The target was a PGDYG domain-containing protein from Pseudoxanthomonas.

Target sequence: MRATKKPVSVAVEFATEDGTLQTLEGPVRYRAGDALATGVKGERWPIPRETFLASYSPEPGLVAGAPGSYVKQPVEVDAVRMDSAFSVEIEGGMLTGSAGDWLVTAADGSQWIVRDDVFRESYVMQDPLDD

Starting nanobody, numbered sequentially along the chain: QVQLQESGGGLVQPGGSLRLSCAASGRTFIGYAMGWFRQAPGKGREFVASISGVGGRTDYTDSVKGRFTISRDNAKNTMYLQMNNLKPEDTATYYCARLESDTGGTLYGKILHWGQGTQVTVSS

Predicted structure:
């Protein structure tokens, strides 16, 4: 089945100088040019400039590079809910999943396993009849 | 490049506790979801716990809920797994993993890098 990871918007401003940003898990230094993100619950974190440019897109109406709302680029996958315990071989070793877990496969063949409740929260299934 | 190094494994009696650490290199820790997996002899690596890169969200496999706590310290580029009330079935090699980054509090994703593993043995 085809699925897409749910997009989440983040408010971004760009650092004009080096500094320190407080996050939930402690202070983090950032450099001029980094994206300083604010989540919908007010959480703050920096995103290194190179990572941000490679992974985030402006929401409609925002010119890339301007402060405003951005979203991480969506990833389309195939997903199958498994009825019994299973194993899959991936780069780095074999993963094992339980009955009810989802096996997710990206376009490049990469695979990972997601628990059912987290899958339902994090992914949007495309219509099974949608090609 | 990313390097992940686990530490804190060892031999412990049932009911005991251990704290695992996973130190990550460089600026590739912040914003990435991280996870712990374990591999018992003759089995594949099973999910144990994950923590989002942002927002402090966590998830655990059912068999460790209430006993294990995942946390991270962004200033130290280090993730932790506090393991309490250990049982013989927790015996395994524990691996940390860096997952994909996400602004939405991602707990699962493509596994980008594995650590080298640390042995935990729970034996009476």
């Amino acid at each position: 089945m085809r699925a897409t990871k749910k997009p989440v918007s983040v408010a971004v401003e760009f650092a004009t100088e080096d500094g320190t940003l407080q996050t939930l898990e402690g202070p983090v230094r950032y450099r001029a040019g980094d994206a300083l993100a604010t989540g919908v619950k007010g959480e703050r974190w920096p995103i290194p400039r190179e990572t941000f440019l490679a992974s985030y897109s402006p929401e409609p109406g925002l010119v890339a590079g301007a402060p405003g709302s951005y979203v991480k680029q969506p990833v389309e996958v195939d997903a199958v809910r498994m009825d019994s315990a299973f194993s899959v071989e991936i780069e780095g070793g074999m993963l094992t999943g339980s009955a009810g877990d989802w096996l997710v496969t990206a376009a490049d063949g990469s695979q990972w396993i997601v628990r059912d409740d987290v899958f339902r929260e994090s992914y949007v299934m495309q219509d099974p009849l949608d090609d | 490049q990313v390097q992940l190094q686990e530490s804190g494994g060892g031999l412990v009696q049932p009911g005991g506790s251990l704290r695992l650490s996973c130190a990550a290199s460089g600026r590739t820790f912040i914003g990435y979801a991280m996870g712990w997996f374990r591999q018992a002899p003759g089995k594949g690596r099973e999910f144990v716990a994950s923590i989002s890169g942002v927002g402090g969200r966590t998830d655990y496999t059912d068999s460790v809920k209430g006993r294990f706590t995942i946390s991270r310290d962004n200033a130290k580029n280090t993730m932790y797994l506090q393991m309490n009330n250990l049982k013989p079935e927790d015996t395994a090699t524990y691996y940390c993993a860096r997952l994909e980054s996400d602004t939405g509090g991602t707990l699962y994703g493509k596994i980008l890098h594995w650590g080298q593993g640390t042995q935990v043995t729970v034996s009476s």

All structures and effects described here were computed predictions rather than measurements.

The first variant combined Thr103Asn and Lys110Tyr in CDR3, and my guess from the prediction was that it weakened binding greatly. In the starting design, our initial reference, Thr103 rested against target Val10 and Tyr56, while Lys110 formed a salt bridge with target Asp108, hydrogen-bonded to Ser110 and lay against Trp112. The variant could not be placed reliably. Tyrosine cannot supply that salt bridge, though either change could have been responsible.

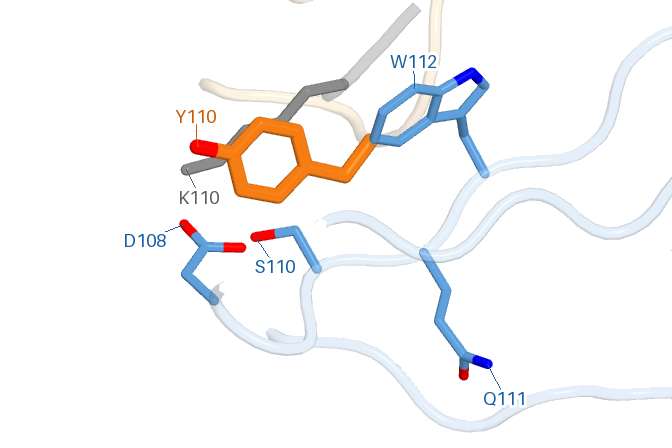
Lys110Tyr overlaid on the reference pose near target Asp108, Ser110 and Trp112, with the old side chain gray, the new one orange and target residues blue. These views use one predicted model apiece and draw its polar contacts as dashes; a bond that most other predictions lack is treated as absent in the text.

As a variant of the reference, Tyr32Asp in CDR1 with Ser101Asn in CDR3 was predicted to bind about equally well. Tyr32 had only grazed target Thr51, and Asp32 found no lasting partner. Asn101 kept the backbone hydrogen bond to target Lys72 but lost the one made by the serine side chain. Neither change was kept.

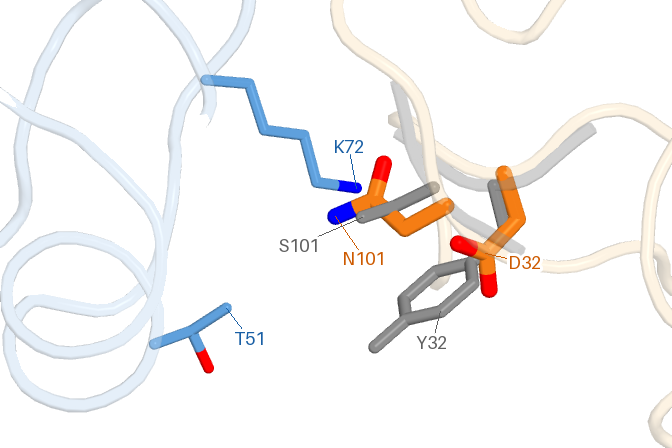
Ser101Asn and Tyr32Asp beside target Thr51 and Lys72.

The variant carrying Tyr32Asn and Val54Ile was expected to bind on par with the reference. Asn32 gave up the faint contact with target Thr51, and Ile54 in CDR2 leaned on target Trp45 as valine had. The indole apparently accepted either branched hydrophobic neighbor, with no evident reward for the extra carbon, and the reference stayed.

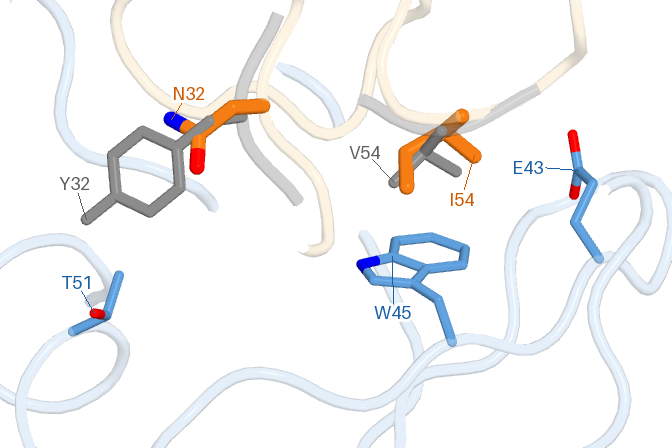
Val54Ile and Tyr32Asn with target Glu43, Trp45 and Thr51.

With Gly55Phe alone, the nanobody was predicted to associate far less readily than the reference. This CDR2 glycine had just brushed target Leu24, and with phenylalanine no dependable binding mode emerged. The ring may have been too bulky for this part of the loop, or poorly suited to the charged target residues nearby.

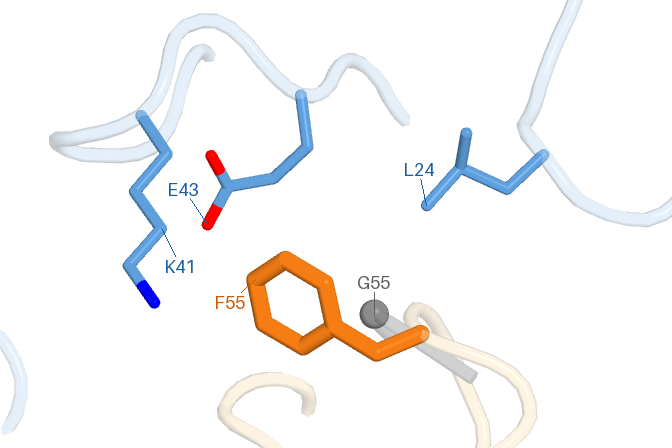
Gly55Phe near target Leu24, Lys41 and Glu43.

Relative to the reference, Leu107Ala with Tyr108Phe in CDR3 made the modelled interaction neither stronger nor weaker. Phe108 covered target Val114, Arg115 and Val118 just as tyrosine had, suggesting that the hydroxyl was dispensable. Ala107 lost the leucine's marginal contact with target Val118, while binder Thr106 settled against that residue. The pair was not carried forward.

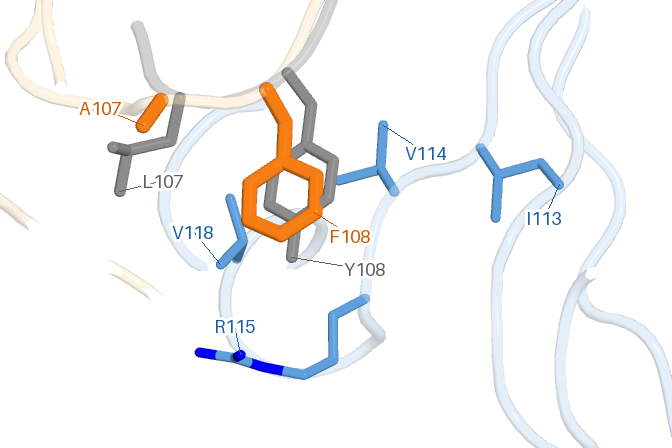
Tyr108Phe and Leu107Ala with target Val114, Arg115 and Val118.

Introducing Arg57Met in CDR2 and Asp102Tyr in CDR3 sharply lowered predicted binding. Arg57 had formed a salt bridge with target Glu121, and Asp102 had sat just within reach of target Tyr56. The variant had no convincing placement, so I could not separate the removal of either charge from the addition of a large ring.

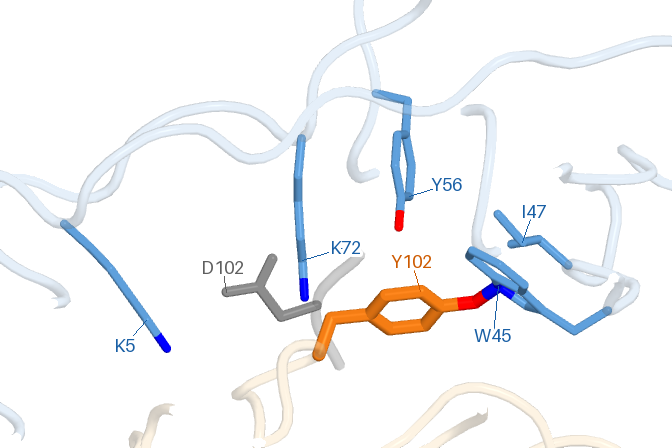
Asp102Tyr among target Lys5, Trp45, Tyr56 and Lys72.

My reading of the prediction for Ser101Phe with Tyr108Val was that binding weakened. Phe101 retained the backbone hydrogen bond to target Lys72 and traded the side-chain bond for packing against Ile47 and Thr51. Val108, however, only skimmed target Trp112, Val114 and Val118. Since phenylalanine had preserved the packing at binder position 108, I suspected that valine was too short, although it was not tested alone.

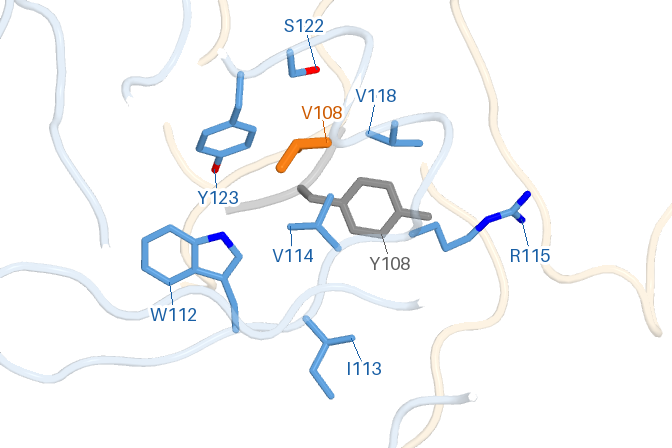
Tyr108Val with target Trp112, Val114, Arg115 and Val118.

Carrying Arg27Leu in CDR1 and Asp59Pro in CDR2, the next variant was a much weaker predicted binder than the reference. Arg27 had paired with target Asp34 and rested on Pro48, despite the nearby positive charge of Arg31, while binder Asp59 had paired with target Arg115. No trustworthy complex emerged. Neither replacement can form a salt bridge, and proline may also have distorted the backbone.

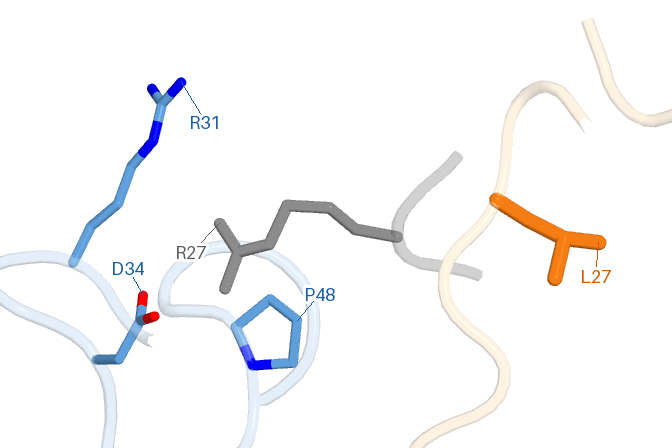
Arg27Leu overlaid on the reference pose beside target Arg31, Asp34 and Pro48.

The Gly109Arg variant was expected to bind far more weakly than the reference. This CDR3 glycine had made glancing contact with target Trp112, and the arginine version could not be positioned with confidence. There may have been no room for a long charged side chain, or the loop may have needed glycine's backbone freedom.

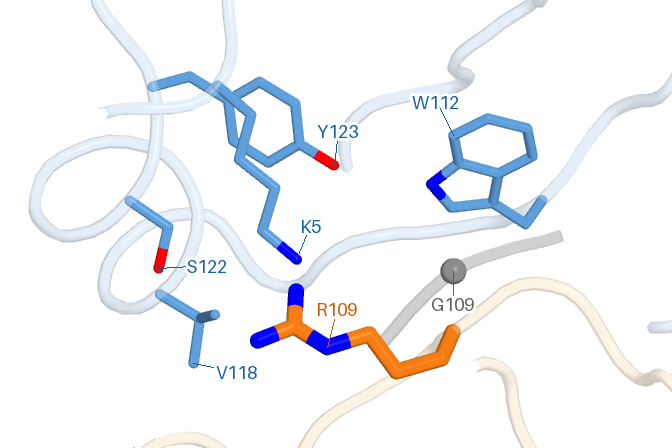
Gly109Arg near target Lys5, Trp112, Val118 and Tyr123.

With Val54Ser and Leu99Asp, the modelled nanobody associated much less readily than the reference. Ser54 only grazed target Trp45, where valine and isoleucine had both packed, and the backbone hydrogen bonds from binder Gly56 to target Glu25 and binder Ser101 to target Lys72 disappeared. Position 99 in CDR3 had no persistent target contact before or after, so any harm from the aspartate was probably indirect, perhaps through loop shape.

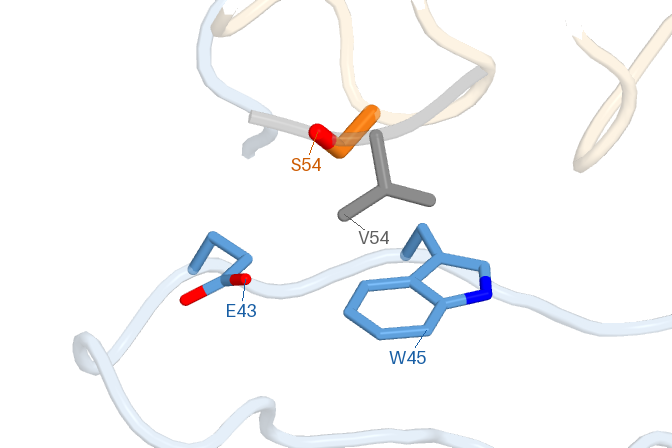
Val54Ser beside target Glu43 and Trp45.

Relative to the reference, Phe29Asp with Gly55Asn made the predicted interaction stronger. Phe29 in CDR1 had not engaged the target steadily, whereas Asp29 lay against target Pro48. Asn55 packed against target Glu43, so a position that had rejected phenylalanine could hold a smaller polar side chain. Binder Ile30 and Tyr108 lost their packing against target Pro46 and Arg115, respectively. Either change might have supplied the gain, and both entered the new reference.

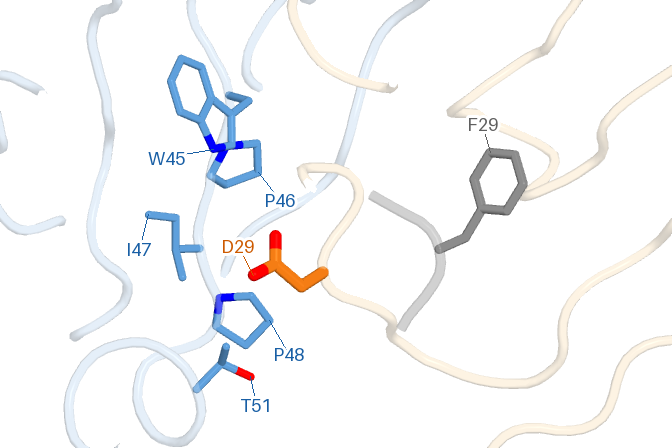
Phe29Asp near target Trp45, Ile47 and Pro48, with the previous binder overlaid on the new pose.

Introducing Arg57Ile and Ser101Thr into that reference lowered computed binding. Ile57 lost the salt bridge to target Glu121 and found nothing in its place. Ser101 by then only brushed target Lys5 and Lys72, and Thr101 regained a backbone hydrogen bond to Lys72. The missing charge pair seemed the likelier cost, but the two changes were not separated.

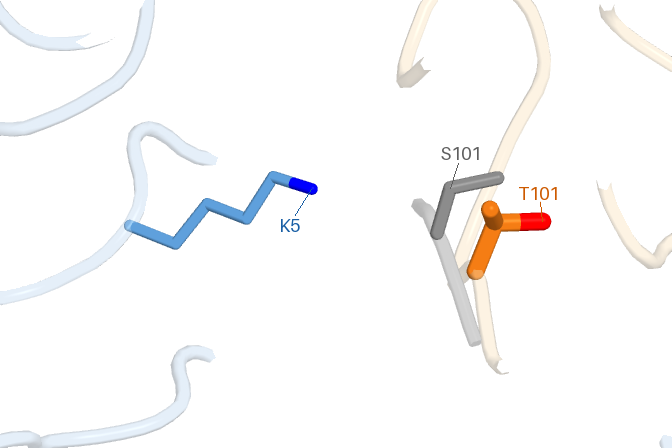
Ser101Thr beside target Lys5.

For Tyr32Asp on its own, my guess from the prediction was stronger binding. Tyr32 had no stable partner in this reference, while Asp32 formed a salt bridge with target Lys72. Binder Asp29 also shifted from target Pro48 to Ile47 and hydrogen-bonded to Trp45 and Tyr56, although binder Gly56 and Lys110 lost hydrogen bonds. The same change had brought no gain alongside Ser101Asn in the starting design, so its value apparently depended on the surrounding residues. It joined the reference.

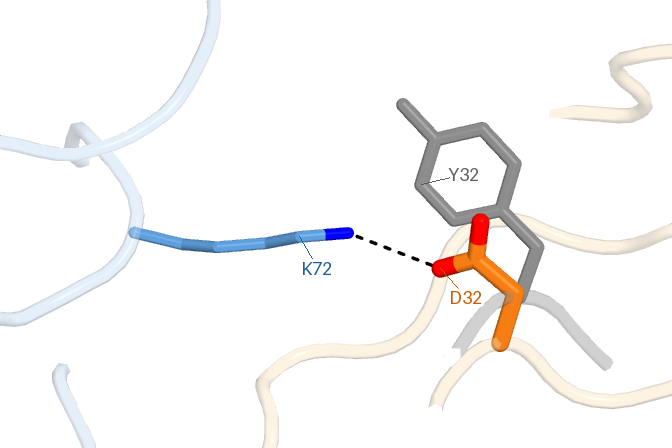
Tyr32Asp beside target Lys72.

As a variant of this updated reference, Thr28Pro with Tyr108Asn was a weaker predicted binder. Position 28 in CDR1 remained at the fringe, near target Pro48. Asn108 still met target Val114 and Val118 but no longer Arg115, and packing was also lost between binder Ile30 and target Pro46, and binder Thr103 and target Tyr56. This again suggested a preference for an aromatic ring at 108, though the proline may have contributed.

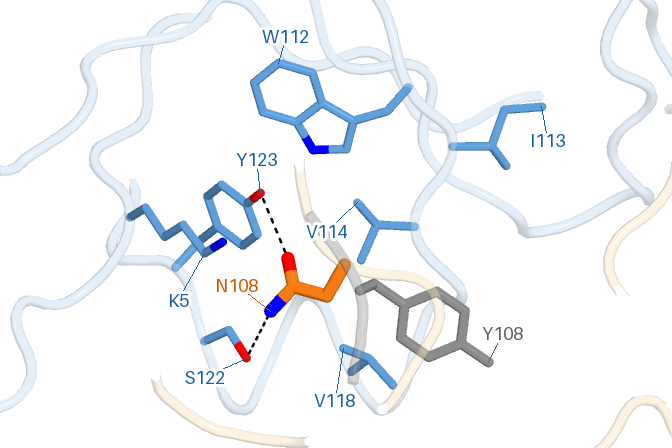
Tyr108Asn with target Trp112, Val114 and Val118.

The variant combining Ile30Gly and Thr103Gly was expected to bind more strongly than the reference. Ile30 had lain against target Val28, Trp45 and Pro46, whereas Gly30 made a backbone-to-backbone hydrogen bond with Pro46. Thr103 had hydrogen-bonded to the backbone of target Val8 and contacted Trp45 and Tyr56, and Gly103 kept only light contacts. Elsewhere, binder Arg72 gained a salt bridge to target Glu25 and binder Lys110 recovered its hydrogen bond to target Ser110, while binder Arg57 lost its bridge to target Glu121 and binder Asp29 its bond to target Trp45. Removing bulk may have let the loops settle more favorably, and both changes were kept.

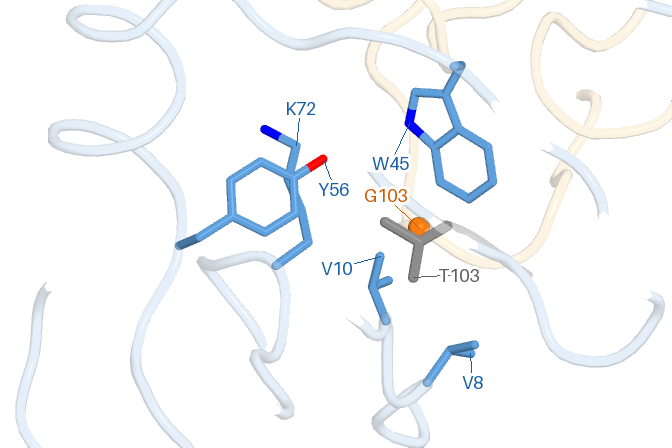
Thr103Gly among target Val8, Val10, Trp45, Tyr56 and Lys72.

That variant was the best overall, carrying Phe29Asp, Ile30Gly, Tyr32Asp, Gly55Asn and Thr103Gly. It was predicted to bind far better than the start, with a confidently modelled interface.

Final sequence: QVQLQESGGGLVQPGGSLRLSCAASGRTDGGDAMGWFRQAPGKGREFVASISGVNGRTDYTDSVKGRFTISRDNAKNTMYLQMNNLKPEDTATYYCARLESDGGGTLYGKILHWGQGTQVTVSS

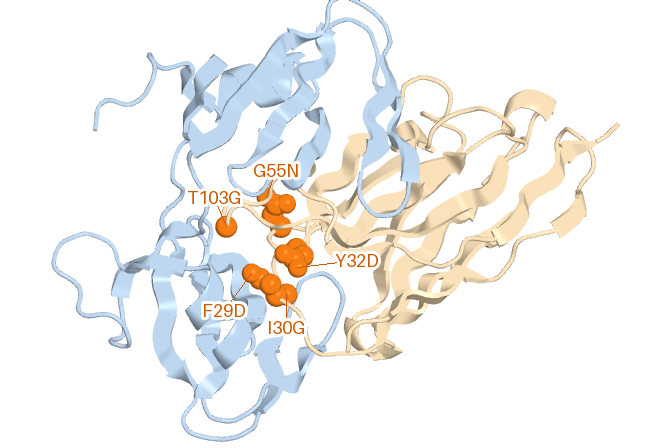
The whole final complex, with the target pale blue, the binder pale orange and side chains that differ from the start as orange spheres.

Taken together, the predictions favored a binder that matched the target's scattered charges. Binder Arg27, Arg72 and Lys110 met target Asp34, Glu25 and Asp108, while binder Asp59, Glu100 and Asp102 met target Arg115, Lys72 and Lys5. Aspartate at binder position 32 helped when introduced, although Glu100 was the partner of target Lys72 in the final complex. Aspartate at 29 with asparagine at 55, and glycines at 30 and 103, were favored as pairs.

The predictions also favored a branched hydrophobic side chain at binder position 54 against target Trp45, and an aromatic ring at 108 across target Val114, Arg115 and Val118. The framework, never varied, carried much of the remaining interface: binder Phe37 and Trp114 contacted target Leu95, binder Arg45 made backbone hydrogen bonds with target Met94 and Thr96, and binder Asn74 did so with target Glu25. The clearest things to avoid were phenylalanine at binder position 55 and arginine at 109. On the less certain evidence of paired changes, the predictions also disfavored shrinking the side chains at 54 or 108 and removing the binder's salt-bridging charges.